Engineer: The binder covers a surface of strands and adjoining loops on a cellulose binding domain-containing protein from an unclassified Agarivorans. It is a 65-residue minibinder with two helices.

Target: PRARRRSSHTPVDRVDTVDPVDPVDPVDPVDPVDPVDPATDPLIGCTVKRIDNWTGGFVAYVEVNNQGKQASKNWQVQVDFALPVAVNNSWNADFESAATSITANNKSYNGVIAANGVTEFGFQGTYDANQSFVKPSCSVK

Starting design: QEREERERERAARREMMEQYRNFRRQARNILRQARGSKNPEVRRQLIRIPIEMQRFMRRLLAELQ

Predicted complex (target, then binder):
């Protein structure tokens, strides 16, 4: 049974601009080392689908999507807050945190996101009650 | 090759079961936190969390068969 939903969100833009003239004969072939190609690779994006906050606390629901034509094998995303936060409870991802940045890695059961599919994770945390909460942003690592 | 794929699937299923149990524990902790809160708005927001989490749990259960 297919429980996948189609999702079409703009991925994080990787800018491979301003390529200086490669002075030496490149040993690398013309093929890029890390291509972003929806025809052959997954194209992972993420969105803070919903966040509810109250004085000193919040809960975030994050959607991870694959806009590529190939299934992913794993994913890693980063949720950035404008102020330090602490994570109290989390589900469907393994978390690494540093002050304002939360890195979420897939579990062994949800790293495969089918083409045009989605998966979701969430976490509940705290922040300094004297500070104003600002909605965080999500980017793919 | 086929044997390695089956073993990987079994490991993923075991982790999924563990996450389901962990999810129930975390939902229970959040509800306990809500019962202890004197602020009605905080309590209301905390109670919503297990409701939203239940959607994920149902999806996990469907995957486990």
């Amino acid at each position: 049974p297919r429980a996948r939903r189609r999702s079409s969100h703009t991925p994080v833009d990787r800018v491979d601009t301003v390529d200086p003239v490669d002075p030496v004969d490149p040993v690398d072939p013309v093929d890029p080392v890390d291509p972003v190609d929806p025809a052959t690779d997954p194209l992972i994006g993420c969105t803070v689908k919903r966040i509810d906050n109250w004085t000193g606390g919040f809960v975030a629901y994050v959607e991870v999507n694959n806009q590529g034509k190939q299934a992913s094998k794993n994913w890693q995303v980063q949720v950035d807050f404008a102020l330090p936060v602490a994570v109290n409870n989390s589900w469907n991802a393994d978390f690494e945190s540093a002050a304002t940045s939360i890195t979420a890695n897939n579990k062994s059961y949800n790293g495969v996101i089918a083409a045009n599919g989605v998966t979701e994770f969430g976490f509940q945390g705290t922040y300094d009650a004297n500070q104003s909460f600002v909605k965080p942003s999500c980017s793919v690592k | 090759q086929e044997r390695e794929e089956r073993e990987r699937e079994r490991a993923a299923r075991r982790e999924m079961m563990e996450q389901y149990r962990n999810f129930r524990r975390q939902a229970r902790n959040i509800l306990r936190q809500a019962r202890g809160s004197k602020n009605p708005e905080v309590r209301r927001q905390l109670i919503r969390i297990p409701i939203e989490m239940q959607r994920f749990m149902r999806r996990l259960l469907a995957e486990l068969q």

What does that surface offer?

Analyst: Exposed aromatic rings: target W54, Y61 and W91 on strands, and Y109 in a loop. All structures and binding outcomes here are computed predictions, with nothing measured in a lab.

Engineer: The first round is M16S/F23W, on helix 1, where M16 rests against target Y109 and F23 against target W91. Does predicted binding improve over the start?

Analyst: No, it declines, and the binder cannot be placed reliably. Serine may offer too little surface or tryptophan too much bulk, but their effects are not separated.

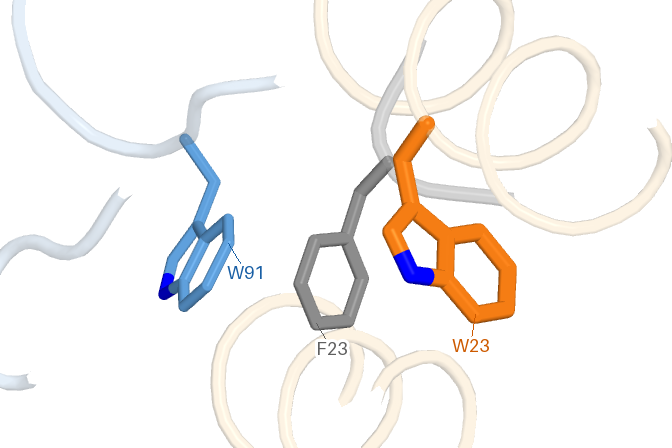
F23W beside target W91, with the old side chain gray, the new one orange and the target blue. Here and below, any dashes link polar atoms that lie close in one sampled model; the description keeps to bonds found in a majority of the models.

Engineer: E52Q/E63I is on helix 2. E52 forms a salt bridge with target R50 and touches target Y61, while E63 has no lasting partner. True or false: predicted binding stays about equal?

Analyst: False; it is worse, with no dependable pose. Removing two negative charges might hurt near target R50, though neither edit is tested alone.

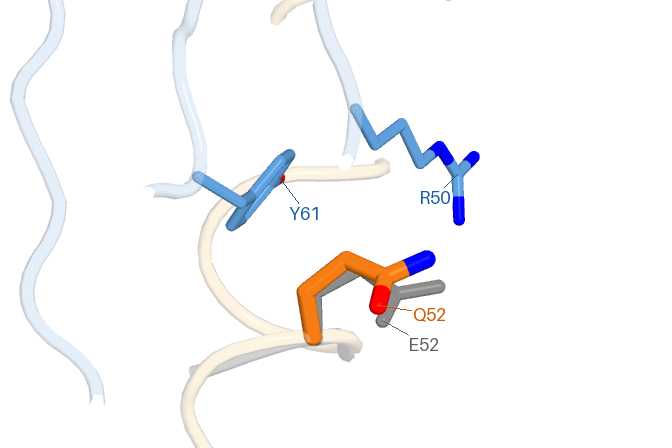
E52Q with target R50 and Y61, the variant overlaid on the earlier pose.

Engineer: Suppose someone swaps in L46S/R55A on helix 2. L46 lies against target W54, and R55 is near the like-charged target R5. An upgrade?

Analyst: No, a predicted downgrade, and the placement is uncertain. Losing leucine's nonpolar contact with the ring may outweigh any relief from repulsion.

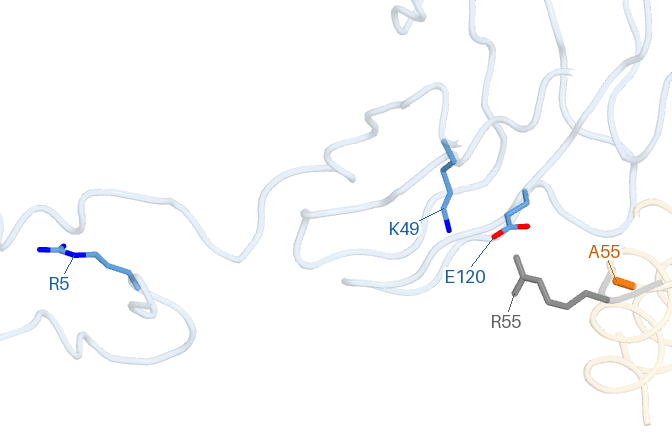
R55A with target R5, K49 and E120.

Engineer: L46V alone changes that same neighbor of target W54. Is it tolerated without loss of affinity?

Analyst: No, predicted affinity drops, and no clear pose emerges. Valine is nonpolar but shorter, which suggests this position needs leucine's reach or its stronger preference for a helix.

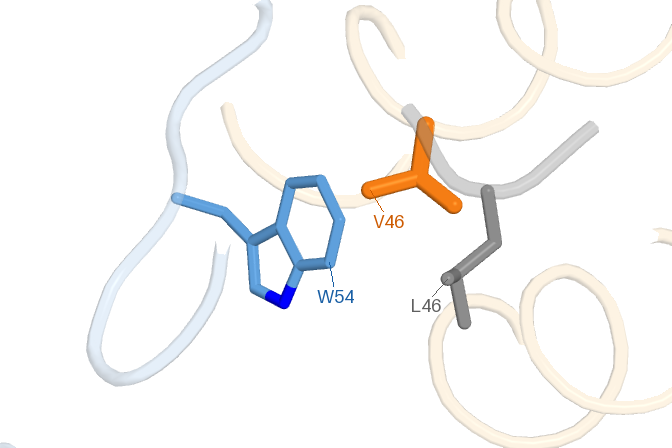
L46V beside target W54.

Engineer: In Q33T/R59Y, Q33 on helix 1 has no regular contact, and R59 on helix 2 just grazes target E120. Does binding improve?

Analyst: No, it is predicted to decline, leaving the pose unresolved. Such sparse original contacts do not explain the loss.

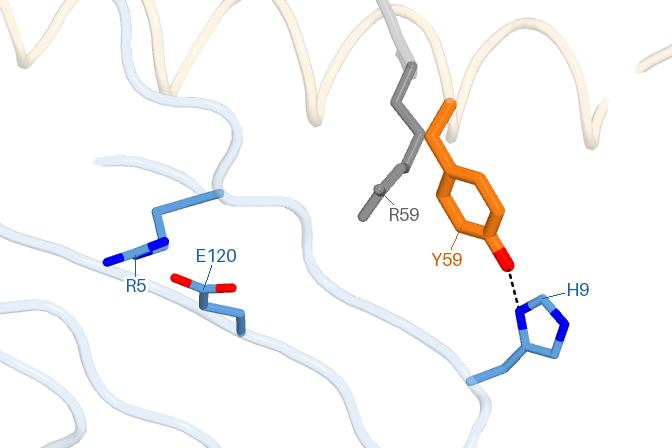
R59Y with target R5, H9 and E120.

Engineer: M16F/Q19R changes two helix 1 residues touching target Y109, with Q19 also meeting target W91. My claim is that it binds about as well as the running best.

Analyst: False; modelled binding is worse, without a trustworthy placement. Two larger side chains could crowd those rings, though either edit might be responsible.

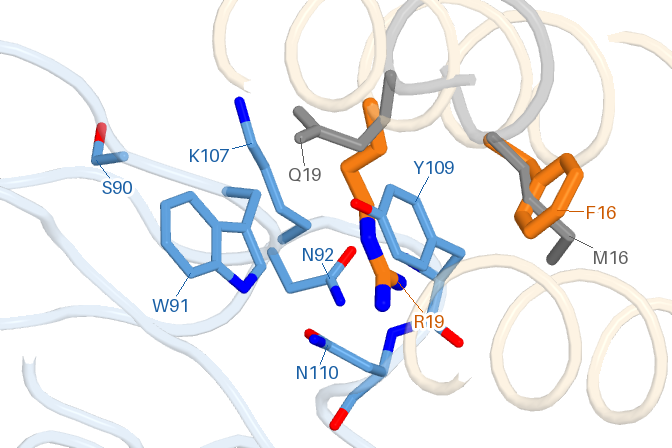
M16F/Q19R overlaid on the earlier pose, near target W91, K107 and Y109.

Engineer: Q26N shortens a helix 1 residue that touches target N89 and S90 and hydrogen bonds to the latter's backbone. Would that be an upgrade?

Analyst: No, a predicted downgrade, with no settled pose. The amide remains but sits one carbon closer to the helix, so reach probably matters. The start remains the running best.

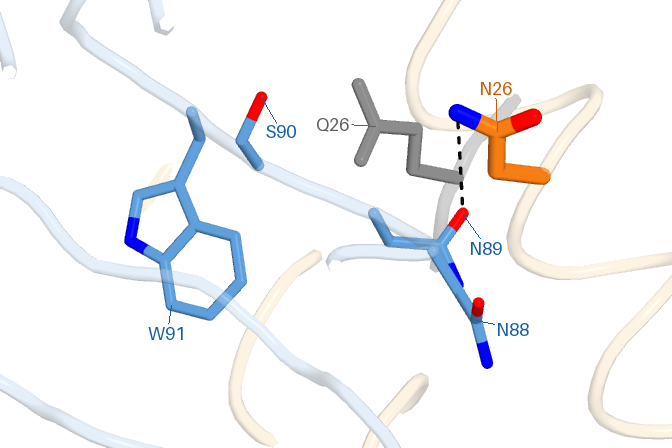
Q26N with target N89, S90 and W91.

Engineer: Q26M/Q45A replaces that same glutamine and Q45, which leans on target W54 from helix 2. Is affinity preserved?

Analyst: Yes, and predicted affinity even improves greatly, so both edits carry forward. The binder shifts: M26 meets target N89 and W91, A45 meets target D52 and W54, and binder R48 reaches target Y61. Position 26's hydrogen bond disappears, as does binder E52's salt bridge to target R50. A long nonpolar chain and a small methyl group may together seat the helices better against the tryptophans, but neither earns the credit alone.

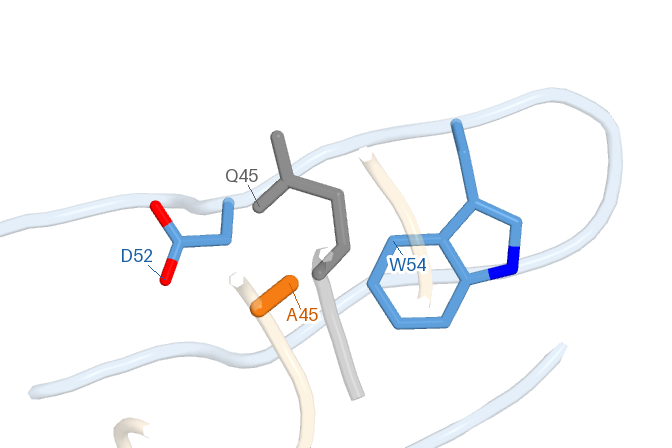
Q45A with target D52 and W54.

Engineer: Next is E15Y, on helix 1. E15 touches target K107 and Y109, forms a salt bridge with that lysine, hydrogen bonds to target S108, and sits near the negative target D94. Does it improve on the running best?

Analyst: Yes, predicted binding improves, and E15Y is kept. Y15 lies against target Y109, binder F56 now reaches that ring too, and binder R59 gains a salt bridge to target E120. Ring packing and reduced repulsion plausibly outweigh the lost polar contacts.

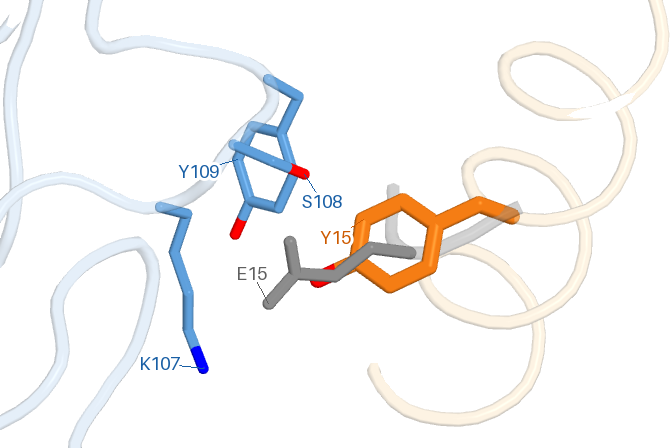
E15Y with target K107, S108 and Y109.

Engineer: E41K/V42K is early in helix 2, where E41 brushes target N53 and V42 touches target W54. True or false: binding is about equal?

Analyst: True, as predicted, so neither is kept. K41 hydrogen bonds to the backbone of target N53, and K42 still touches target W54, presumably through its hydrocarbon stem. Binder F56 and R59 lose contact with target E120, perhaps offsetting any gain.

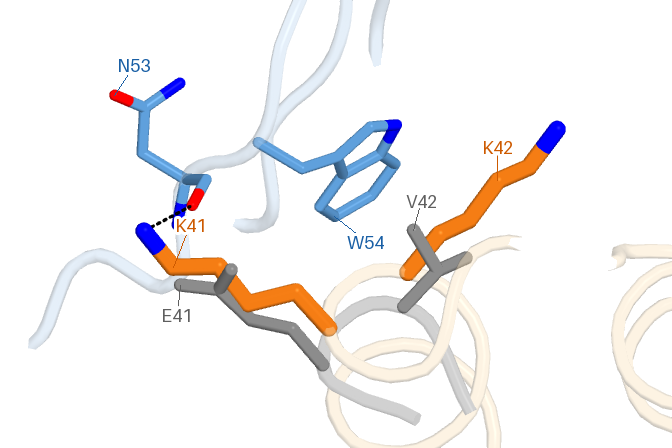
E41K/V42K with target N53 and W54.

Engineer: Suppose F56L/R59E goes into helix 2. F56 contacts target N92, Y109 and E120, and R59 pairs with that glutamate. An upgrade?

Analyst: No, a computed downgrade. L56 touches only target E120, and E59 has no stable partner. Reversing the charge beside a target glutamate is a plausible cause, although the edits come together.

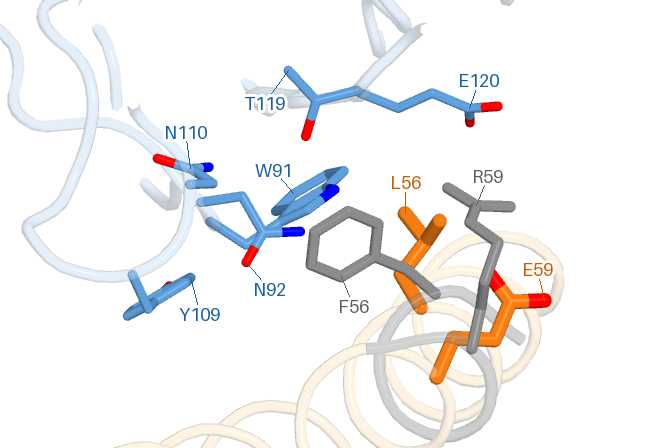
F56L/R59E with target N92, Y109 and E120.

Engineer: G36A changes a helix 1 glycine with no persistent target contact. Is it tolerated?

Analyst: Yes, with predicted affinity essentially unchanged. Alanine finds no partner either, probably being too far from the interface, and the running best stays.

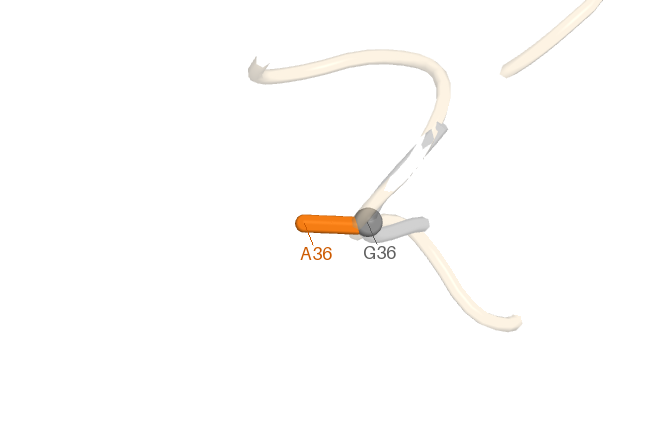
G36A, with no target residue near enough to draw.

Engineer: M16Q replaces the helix 1 methionine lying against target Y109. Is binding better than in the running best?

Analyst: No, it is expected to decline. Q16 holds no lasting contact, and binder R59 loses its bridge to target E120. Glutamine is similar in length but polar, suggesting that the ring prefers a nonpolar neighbor here.

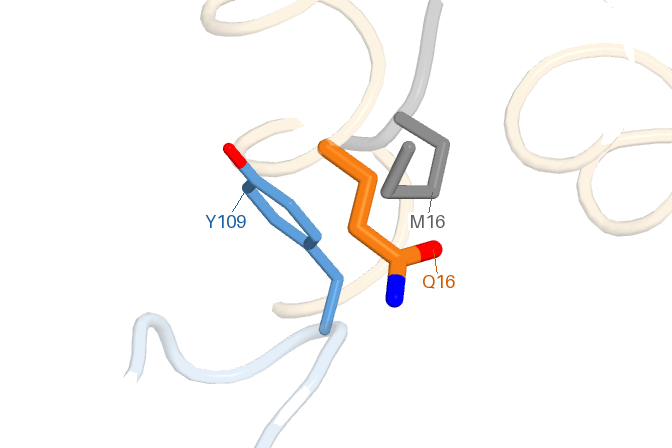
M16Q beside target Y109.

Engineer: In R14E/I49T, R14 on helix 1 has no regular partner, while I49 on helix 2 sits among target V59, W91 and Q124. I claim binding stays about equal.

Analyst: False; predicted binding is far worse, with no reliable pose. The contacts make I49T the likelier cause, though this pair cannot establish that.

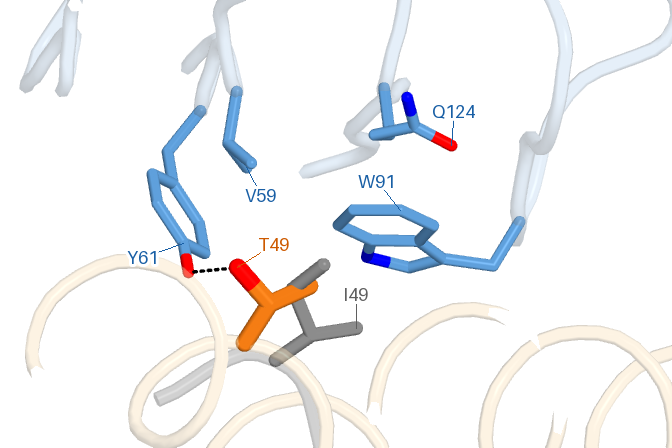
I49T with target V59, Y61, W91 and Q124.

Engineer: Then suppose I49T comes alone, at that same spot against target V59, W91 and Q124. Would it be an upgrade?

Analyst: No, a large predicted downgrade, and again the binder has no clear placement. This edit is enough to do the damage. Threonine keeps the branching but is smaller and carries a hydroxyl, probably a poor match for a largely nonpolar patch.

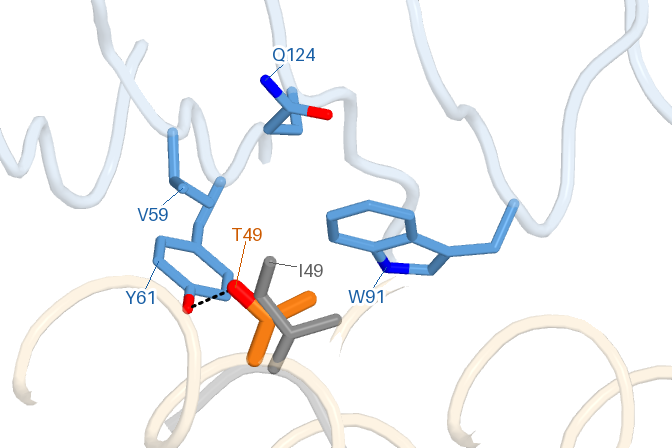
I49T alone, among target V59, Y61, W91 and Q124.

Engineer: M16L/F56L changes a neighbor of target Y109 on each helix, with F56 also touching target N92 and E120. Is the pair tolerated?

Analyst: Yes, modelled affinity is about unchanged, and the running best stays. L16 keeps contact with target Y109, consistent with a nonpolar preference there, while L56 touches only target E120. That tolerance also points toward R59E as the trouble in F56L/R59E.

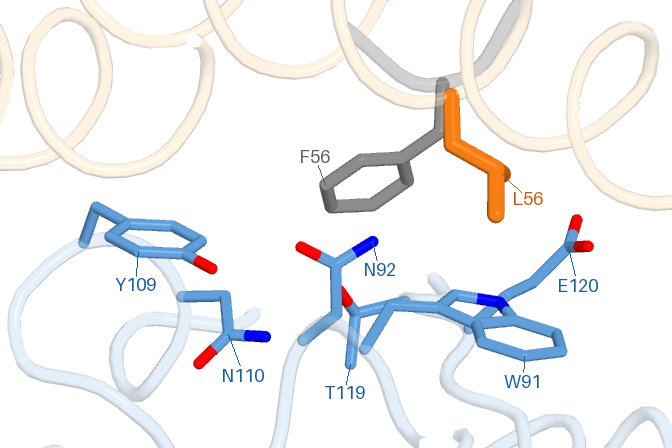
F56L with target N92, Y109 and E120.

Engineer: F23A/F56L pairs that same replacement of F56 with one on helix 1, where F23 only skims target W91, N92 and Y109. Does binding improve?

Analyst: Yes, predicted binding improves, and both edits carry forward. A23 has no consistent contact, and L56 rests on target Y109. Binder R59 trades its salt bridge for packing against that tyrosine and a hydrogen bond to its backbone. Binder Q19 leaves the ring to hydrogen bond with target K107, and binder R48 leaves target Y61. Removing two bulky rings may let the helices settle around the loop. F56L brings no gain in its other pairings, hinting that F23A matters, but F23A is never tested alone.

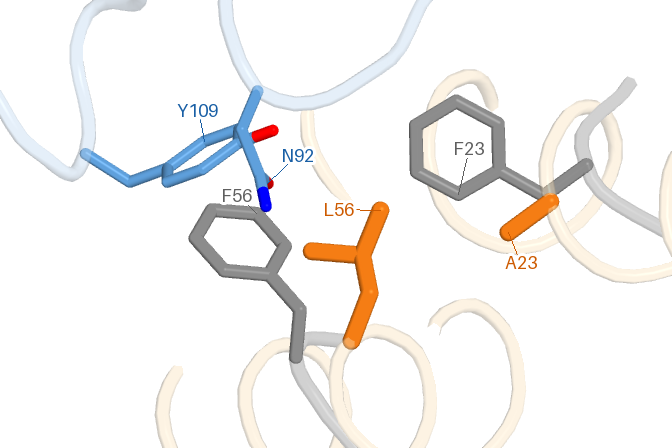
F23A/F56L with target N92 and Y109, the old binder overlaid on the new pose.

Engineer: In N22K/M53L, N22 on helix 1 lacks a steady partner, and M53 on helix 2 lies against target W91. True or false: it binds about like the running best?

Analyst: True, the predictions are about level, so it is not kept. L53 still touches target W91, while K22 sits near the like-charged target K107. Binder I30 gains contact with target N89, and binder R48 with target Y61. Added packing and repulsion may cancel.

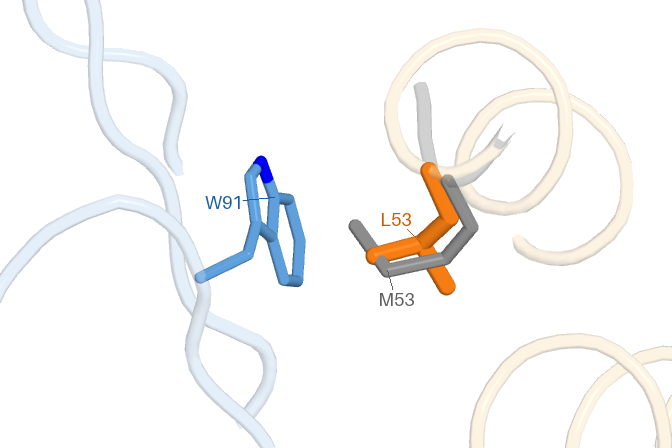
M53L beside target W91.

Engineer: Which design is best overall?

Analyst: The one carrying E15Y/F23A/Q26M/Q45A/F56L. It is predicted to bind far better than the start, with a confidently modelled interface.

Final design: QEREERERERAARRYMMEQYRNARRMARNILRQARGSKNPEVRRALIRIPIEMQRLMRRLLAELQ

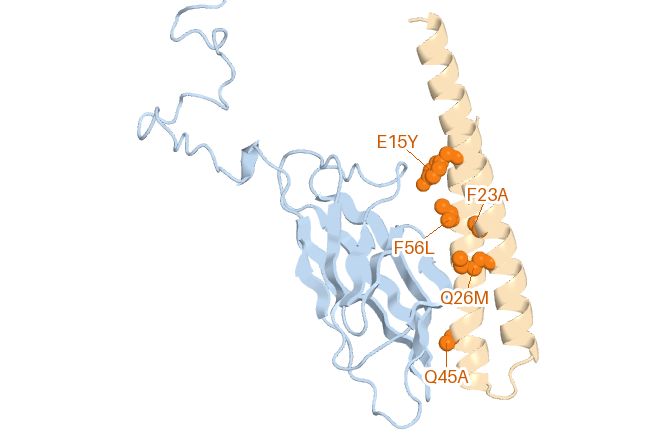
The final complex, with the target pale blue, the binder pale orange and side chains that differ from the start as orange spheres.

Engineer: What does this target want from a binder?

Analyst: The predictions favor nonpolar cover for its exposed rings. Binder I49 and M53 cover target W91, with I49 also reaching target V59 and Q124. Binder V42, A45 and L46 surround target W54, and binder M16, L56 and L60 meet target Y109. Isoleucine suits position 49 and leucine 46, while paired edits suggest that 16 and 53 accept leucine and 42 accepts lysine.

They also favor methionine at binder position 26 together with alanine at 45, and alanine at 23 together with leucine at 56. Binder Q19 and R59 add hydrogen bonds to the target loop, and binder R48 forms a salt bridge with target D52, although several polar contacts are traded away during predicted gains. The predictions argue against polar replacements at binder positions 16 and 49, shorter side chains at 26 and 46, and probably a negative charge at 59.